Antibody substitutions against a DUF5615 family PIN-like protein

Our target is a DUF5615 family PIN-like protein from Microbulbifer: MLLLDENLSYKLAPRLNDIYPGIIAARTAGLLGKKDSDVWKYATENNLTIVTKDGEDMKDLQRRFGHPPKIIILTLGNCRISAIENQLRNRQAETATFLDNERRPYLAI

Our starting antibody Fv, numbered sequentially along each chain: VH: EVQLVESGGGLVQPGGSLRLSCAASGLTLSRYVMSWVRQAPGKGLEWVSVFDVLGSGKNADSVKGRFTISRDNSKNTLYLQMNSLRAEDTAVYYCARLPDTPSYTVWGQGTTVTVSS VL: DIQMTQSPSSLSASVGDRVTITCRASQSVDDMLNWYQQKPGKAPKLLIYAASKLHSGVPSRFSGSGSGTDFTLTISSLQPEDFAIYYCQELGDDPLVTTFGPGTKVDIK

All structures and outcomes here are computed predictions, unverified by experiment.

Variant 1. Changing heavy aspartate 52 to alanine and light leucine 96 to serine seems, in the model, very unfavorable to binding. Asp52, in CDR-H2, lies against target Gly30 and forms a salt bridge with target Lys34, which alanine cannot do. Leu96, in CDR-L3, only grazes the target. The variant has no reliable pose, so we cannot apportion blame.

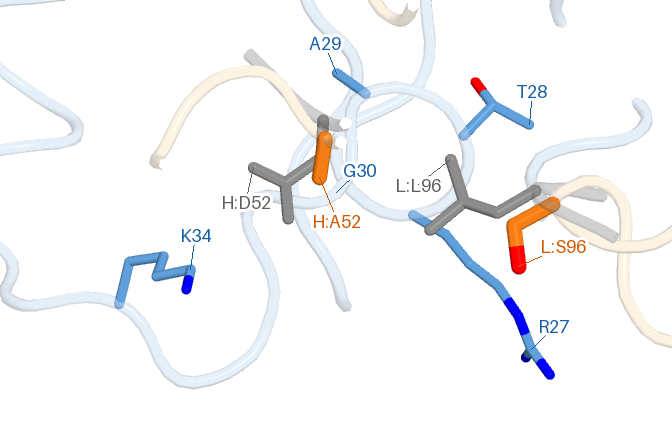
Heavy Asp52 to alanine and light Leu96 to serine near target Arg27 to Gly30 and Lys34, with old side chains gray, new ones orange and target residues blue. These views use one predicted model apiece and draw its polar contacts as dashes; the text counts only contacts that most of the models share.

Variant 2. Per the model, heavy aspartate 100 to valine with light leucine 91 to isoleucine probably enhances recognition. In CDR-H3, valine rests against target Thr28, which aspartate only brushed, and shedding a charge may make that approach easier. Light position 91 still grazes target Tyr10, while light Tyr49 gains contact with target Pro14. Both substitutions enter the incumbent, our best design so far.

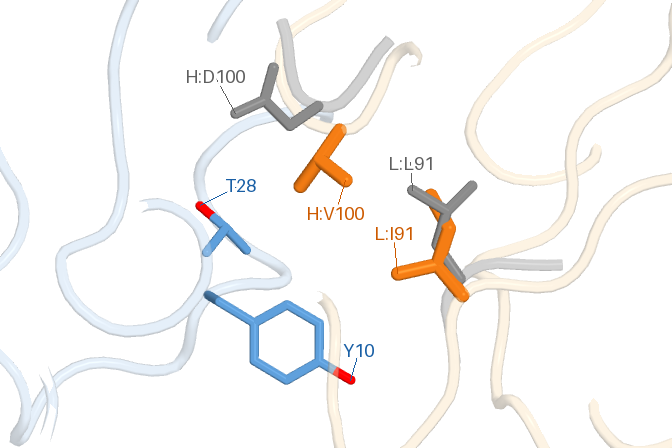
Heavy Asp100 to valine and light Leu91 to isoleucine, with target Tyr10 and Thr28.

Variant 3. Heavy threonine 101 to valine, light leucine 96 to isoleucine: probably a much worse binder. In the incumbent, these residues touch target Ile24 and Gly30, respectively. One substitution removes a hydroxyl and the other moves a branch, yet no dependable pose emerges. The contacts do not explain so large an effect.

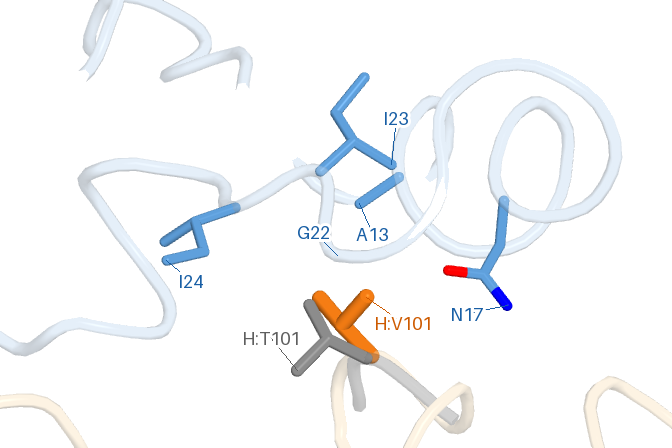
Heavy Thr101 to valine, with target Ala13, Asn17 and Gly22 to Ile24.

Variant 4. Here is what heavy valine 33 to leucine and light proline 95 to asparagine do: they sharply lower predicted affinity. Val33, in CDR-H1, meets target Ala29, while Pro95 nestles against target Tyr10, Arg27 and Thr28. The model cannot place the variant confidently. Leucine may crowd its site, or CDR-L3 may need proline's rigid ring.

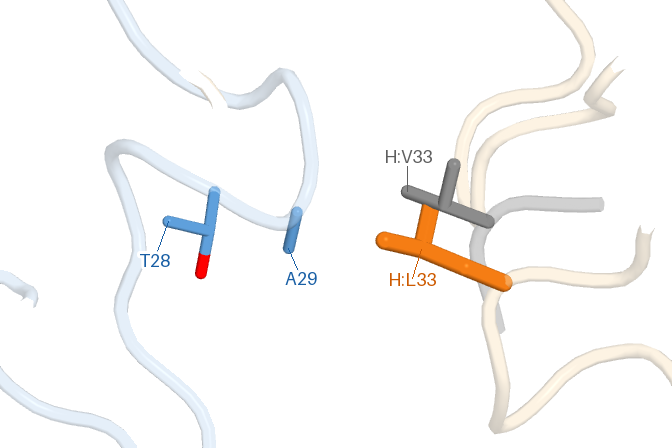
Heavy Val33 to leucine, beside target Thr28 and Ala29.

Variant 5. Light tyrosine 49 to phenylalanine with light alanine 50 to glutamate is expected to weaken binding. Framework Tyr49 and CDR-L2 Ala50 both touch target Pro14. Glutamate keeps that contact, but phenylalanine loses it, as does light Met32. Light Asp31 also loses its salt bridge to target Arg15. Perhaps a charge sits poorly against the nonpolar proline.

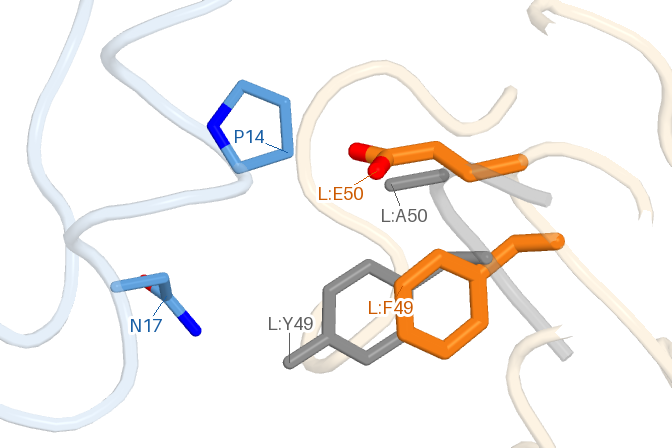
Light Tyr49 to phenylalanine and Ala50 to glutamate, near target Pro14 and Asn17.

Variant 6. It seems that light tyrosine 49 to arginine with light glycine 92 to arginine is very unfavorable to predicted binding. Tyr49 leans on target Pro14, and the Gly92 backbone hydrogen-bonds to target Tyr10. No trustworthy pose remains. Added positive charge plausibly suits this target helix poorly, since it already carries Lys11 and Arg15.

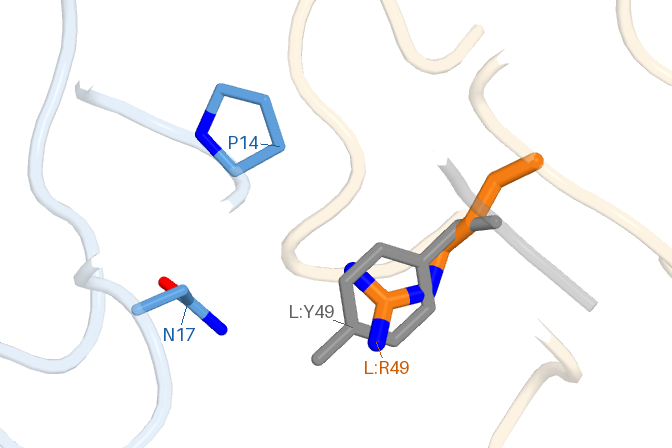
Light Tyr49 to arginine, near target Pro14 and Asn17.

Variant 7. Per the model, heavy tyrosine 32 to leucine with heavy threonine 101 to lysine probably impairs recognition severely. Tyr32 skims target Ile24, and Thr101 sits against it. A long, charged lysine may fit badly beside that hydrocarbon side chain, but with the pose unresolved, this is conjecture.

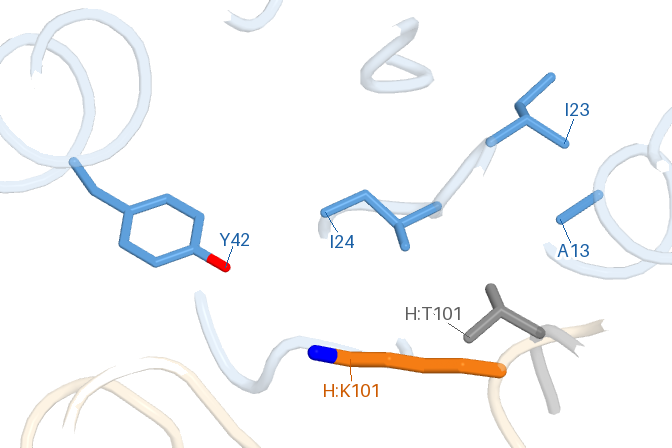
Heavy Thr101 to lysine, with target Ala13, Ile23, Ile24 and Tyr42.

Variant 8. Heavy proline 102 to leucine, heavy serine 103 to tyrosine: probably a worse binder. Position 102 leaves target Asn17 for target Tyr10, Pro14 and Thr28, while tyrosine preserves serine's hydrogen bond to Asn17. But heavy Val100 loses target Thr28, light Tyr49 loses target Pro14, and light Asp30 no longer lies snugly against target Lys11. The bulkier pair seems to gain contacts at its neighbors' expense.

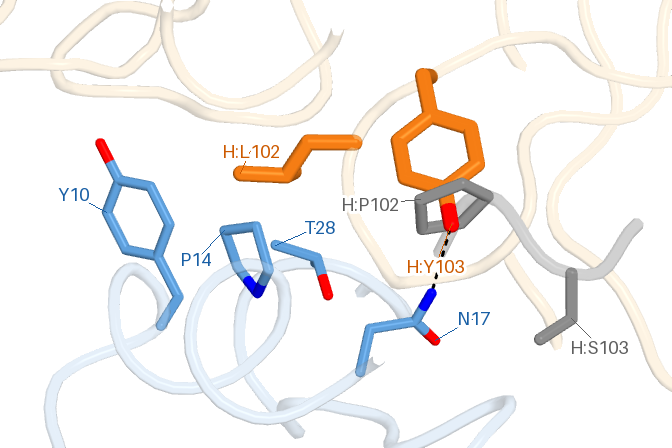
Heavy Pro102 to leucine and Ser103 to tyrosine near target Tyr10, Pro14, Asn17 and Thr28, with the old binder overlaid on the new pose.

Variant 9. What do heavy proline 102 to glutamine and light methionine 32 to glutamate do? They greatly lower predicted affinity, leaving no credible pose. Pro102 touches target Asn17, and Met32, in CDR-L1, spreads across target Tyr10, Lys11 and Pro14. Despite the lysine, that surface offers mostly carbon and may reject a carboxylate. Losing proline could also loosen CDR-H3.

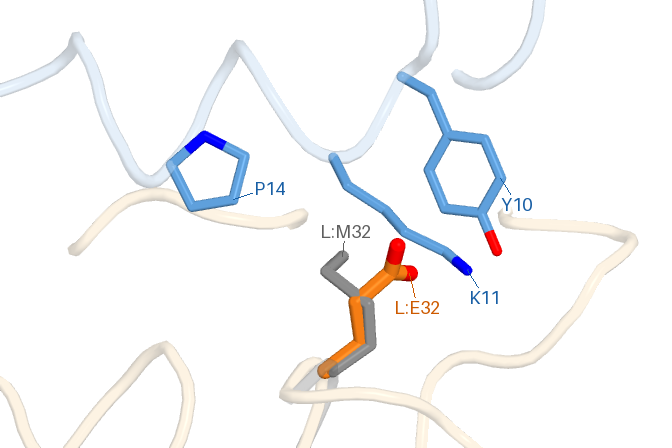
Light Met32 to glutamate, overlaid on the earlier pose, with target Tyr10, Lys11 and Pro14.

Variant 10. Heavy valine 100 to isoleucine with light aspartate 93 to glutamate is expected to leave binding about as it is. Isoleucine meets target Thr28 as valine does. Glutamate gives up the Asp93 backbone hydrogen bond to target Arg27 and merely grazes target Tyr10, while light Leu96 loses target Gly30. Those contacts appear dispensable here, and the incumbent stays.

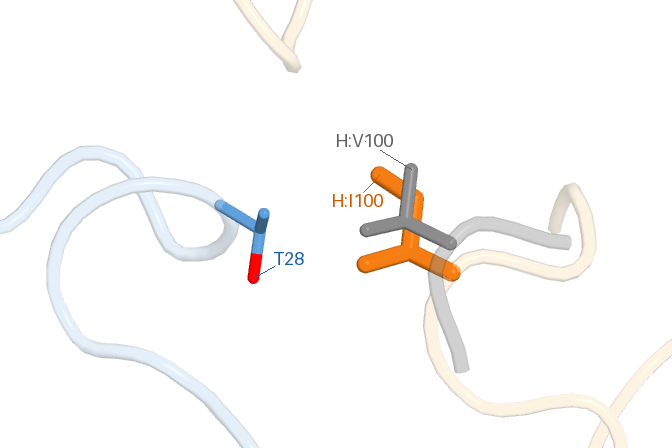
Heavy Val100 to isoleucine, beside target Thr28.

Variant 11. Changing heavy proline 99 and heavy threonine 105 both to aspartate seems highly favorable to predicted binding. Neither original residue steadily touches the target, and afterward Asp99 only brushes target Thr28. Elsewhere, heavy Val100 moves from target Thr28 to Ile24, and heavy Pro102 gains target Tyr10. Heavy Arg31 trades its backbone hydrogen bond to target Tyr42, and its packing against target Asn46, for a hydrogen bond to Asn46. We may infer a reshaped CDR-H3, though neither aspartate earns individual credit. This becomes the incumbent.

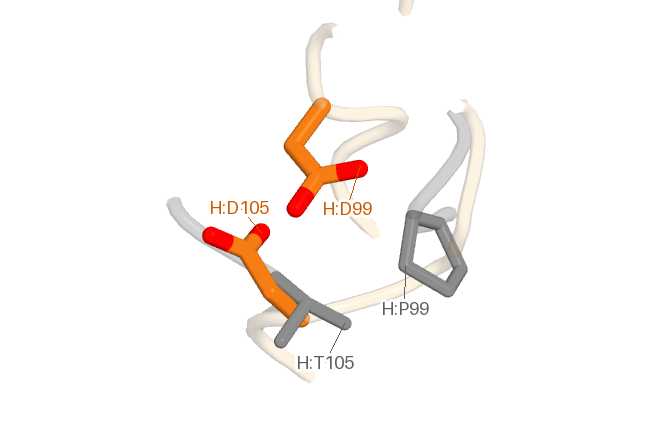
Heavy Pro99 and Thr105 to aspartate, with the old binder overlaid on the new pose and no target residue close enough to draw.

Variant 12. Per the model, heavy aspartate 52 to lysine with light methionine 32 to isoleucine probably impairs recognition severely. Lysine still touches target Gly30 but forfeits the salt bridge to target Lys34. Isoleucine keeps target Lys11 and Pro14 but misses Tyr10, perhaps lacking methionine's reach. Heavy Pro102 also loses that tyrosine, and light Tyr49 and Ala50 lose that proline.

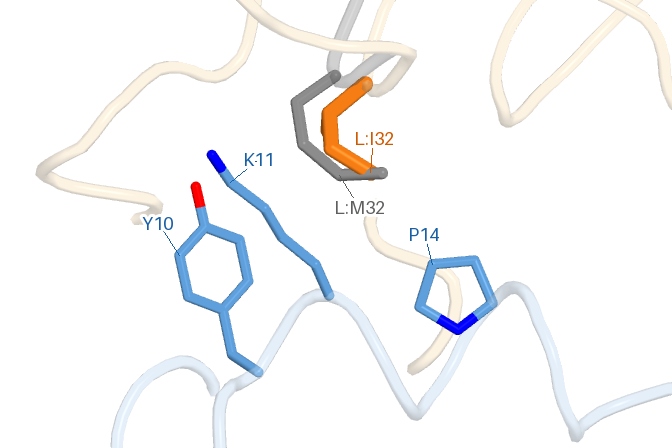
Light Met32 to isoleucine, with target Tyr10, Lys11 and Pro14.

Variant 13. Heavy leucine 54 to arginine, heavy valine 100 to asparagine: probably a neutral change. Arginine keeps target Leu31 and Lys34, reaches target Asp38 and hydrogen-bonds to the target Gly30 backbone. However, its charge nears Lys34, whose salt bridge with heavy Asp52 disappears. Asparagine keeps valine's contacts with target Gly22 to Ile24, adding hydrogen bonds to target Asn17 and the Ile23 backbone. Gains and losses may cancel, and the incumbent stays.

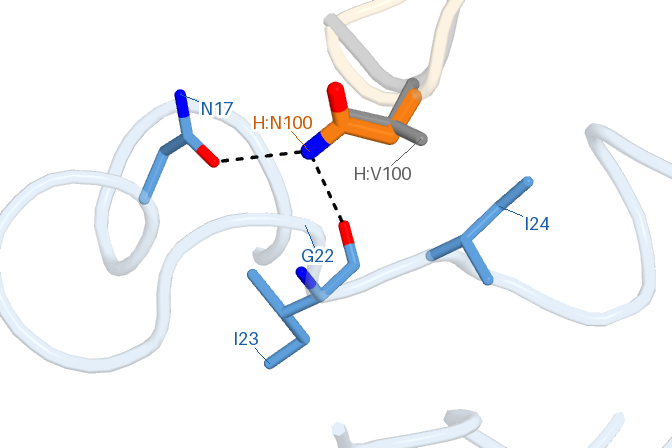
Heavy Val100 to asparagine, with target Asn17 and Gly22 to Ile24.

Variant 14. Here is what light aspartate 30 to tyrosine and light leucine 96 to tyrosine do: they sharply lower predicted affinity. The first removes a salt bridge to target Lys11. The second puts a large ring where leucine skims target Arg27, Thr28 and Gly30. Either might explain why the model finds no convincing pose.

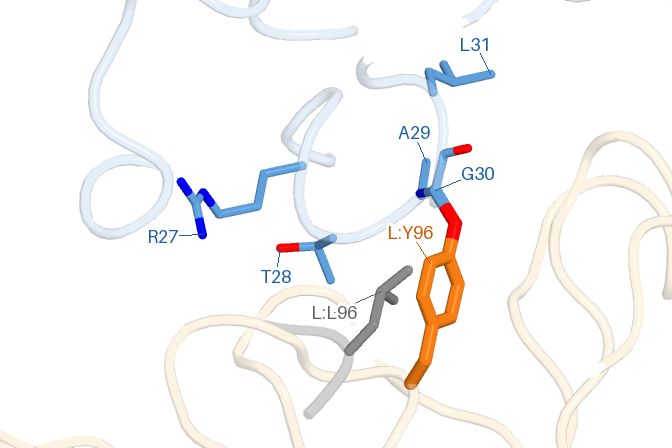
Light Leu96 to tyrosine, near target Arg27 to Leu31.

Variant 15. Heavy threonine 101 to aspartate with light aspartate 30 to isoleucine is expected to weaken binding greatly, and placement becomes uncertain. Thr101 now only grazes target Pro14, so any role it has may lie in shaping its loop. Isoleucine, like tyrosine before it, cannot pair with the charge of target Lys11.

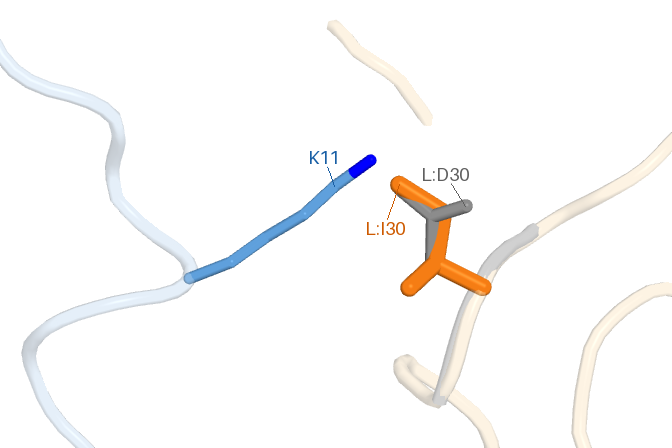
Light Asp30 to isoleucine, overlaid on the earlier pose, beside target Lys11.

Variant 16. It seems that light methionine 32 to tryptophan with light proline 95 to glutamine is very unfavorable to predicted binding. The original residues both touch target Tyr10, and the variant yields no reliable pose. Tryptophan may be too bulky for methionine's place, while glutamine lacks proline's compact ring.

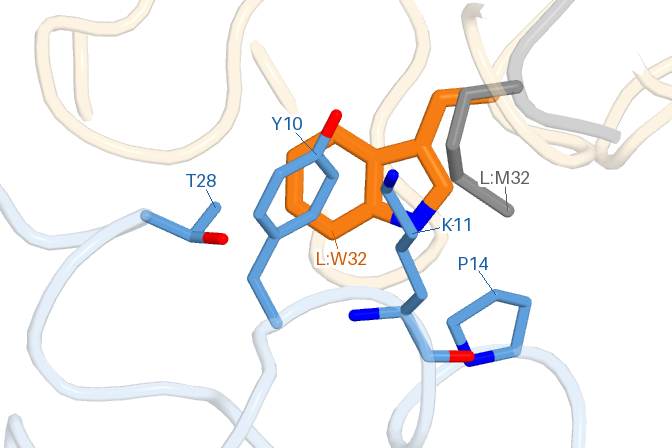
Light Met32 to tryptophan, overlaid on the earlier pose, with target Tyr10, Lys11, Pro14 and Thr28.

Variant 17. Per the model, light proline 95 to alanine with light leucine 96 to phenylalanine probably impairs recognition severely, leaving the pose undetermined. Alanine offers target Tyr10, Arg27 and Thr28 less surface than proline, and phenylalanine adds bulk where leucine hardly touches. Both substitutions are nonpolar, suggesting that CDR-L3 depends on shape as well.

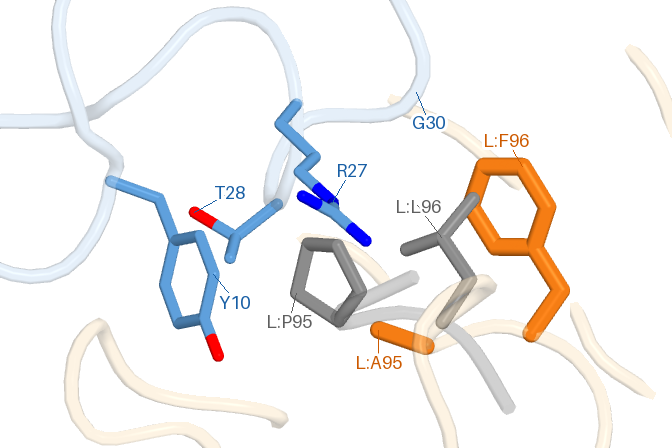
Light Pro95 to alanine and Leu96 to phenylalanine, near target Tyr10, Arg27, Thr28 and Gly30.

Our best design is variant 11, carrying heavy Asp99, Val100 and Asp105 with light Ile91. It has a confidently modelled interface and is predicted to bind far better than the start: VH: EVQLVESGGGLVQPGGSLRLSCAASGLTLSRYVMSWVRQAPGKGLEWVSVFDVLGSGKNADSVKGRFTISRDNSKNTLYLQMNSLRAEDTAVYYCARLDVTPSYDVWGQGTTVTVSS VL: DIQMTQSPSSLSASVGDRVTITCRASQSVDDMLNWYQQKPGKAPKLLIYAASKLHSGVPSRFSGSGSGTDFTLTISSLQPEDFAIYYCQEIGDDPLVTTFGPGTKVDIK

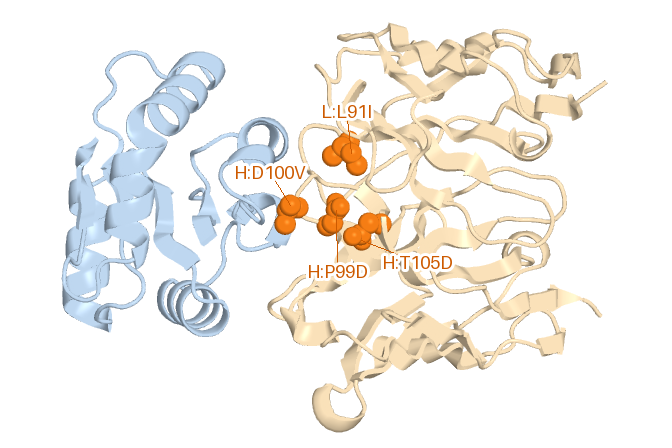
The final complex, with the target pale blue, the binder pale orange and side chains that differ from the start as orange spheres.

So what does this target want? On its helix bearing Tyr10, Lys11 and Pro14, the predictions favor flexible, nonpolar light Met32 and acidic light Asp30. Light Tyr49, small Ala50 and Lys53 surround target Pro14. Light Ile91 and Gly92 offer backbone hydrogen bonds to target Tyr10, while compact light Pro95 and heavy Pro102 meet target Tyr10 and Thr28.

Around target Ala29 to Lys34, they favor aliphatic heavy Val33, Val53 and Leu54, with acidic heavy Asp52 facing the lysine, although variant 13 tolerates losing that bridge. Heavy position 100, which now meets target Gly22 to Ile24, seems to suit an uncharged side chain, with the aspartate pair at heavy 99 and 105 helping indirectly.

The predictions discourage added charge or bulk around target Pro14, and replacing light Asp30, Met32, Pro95 or Leu96, or heavy Asp52, Thr101 or Pro102. Since every substitution comes paired with another, these preferences are firmer for the combinations than for any single residue.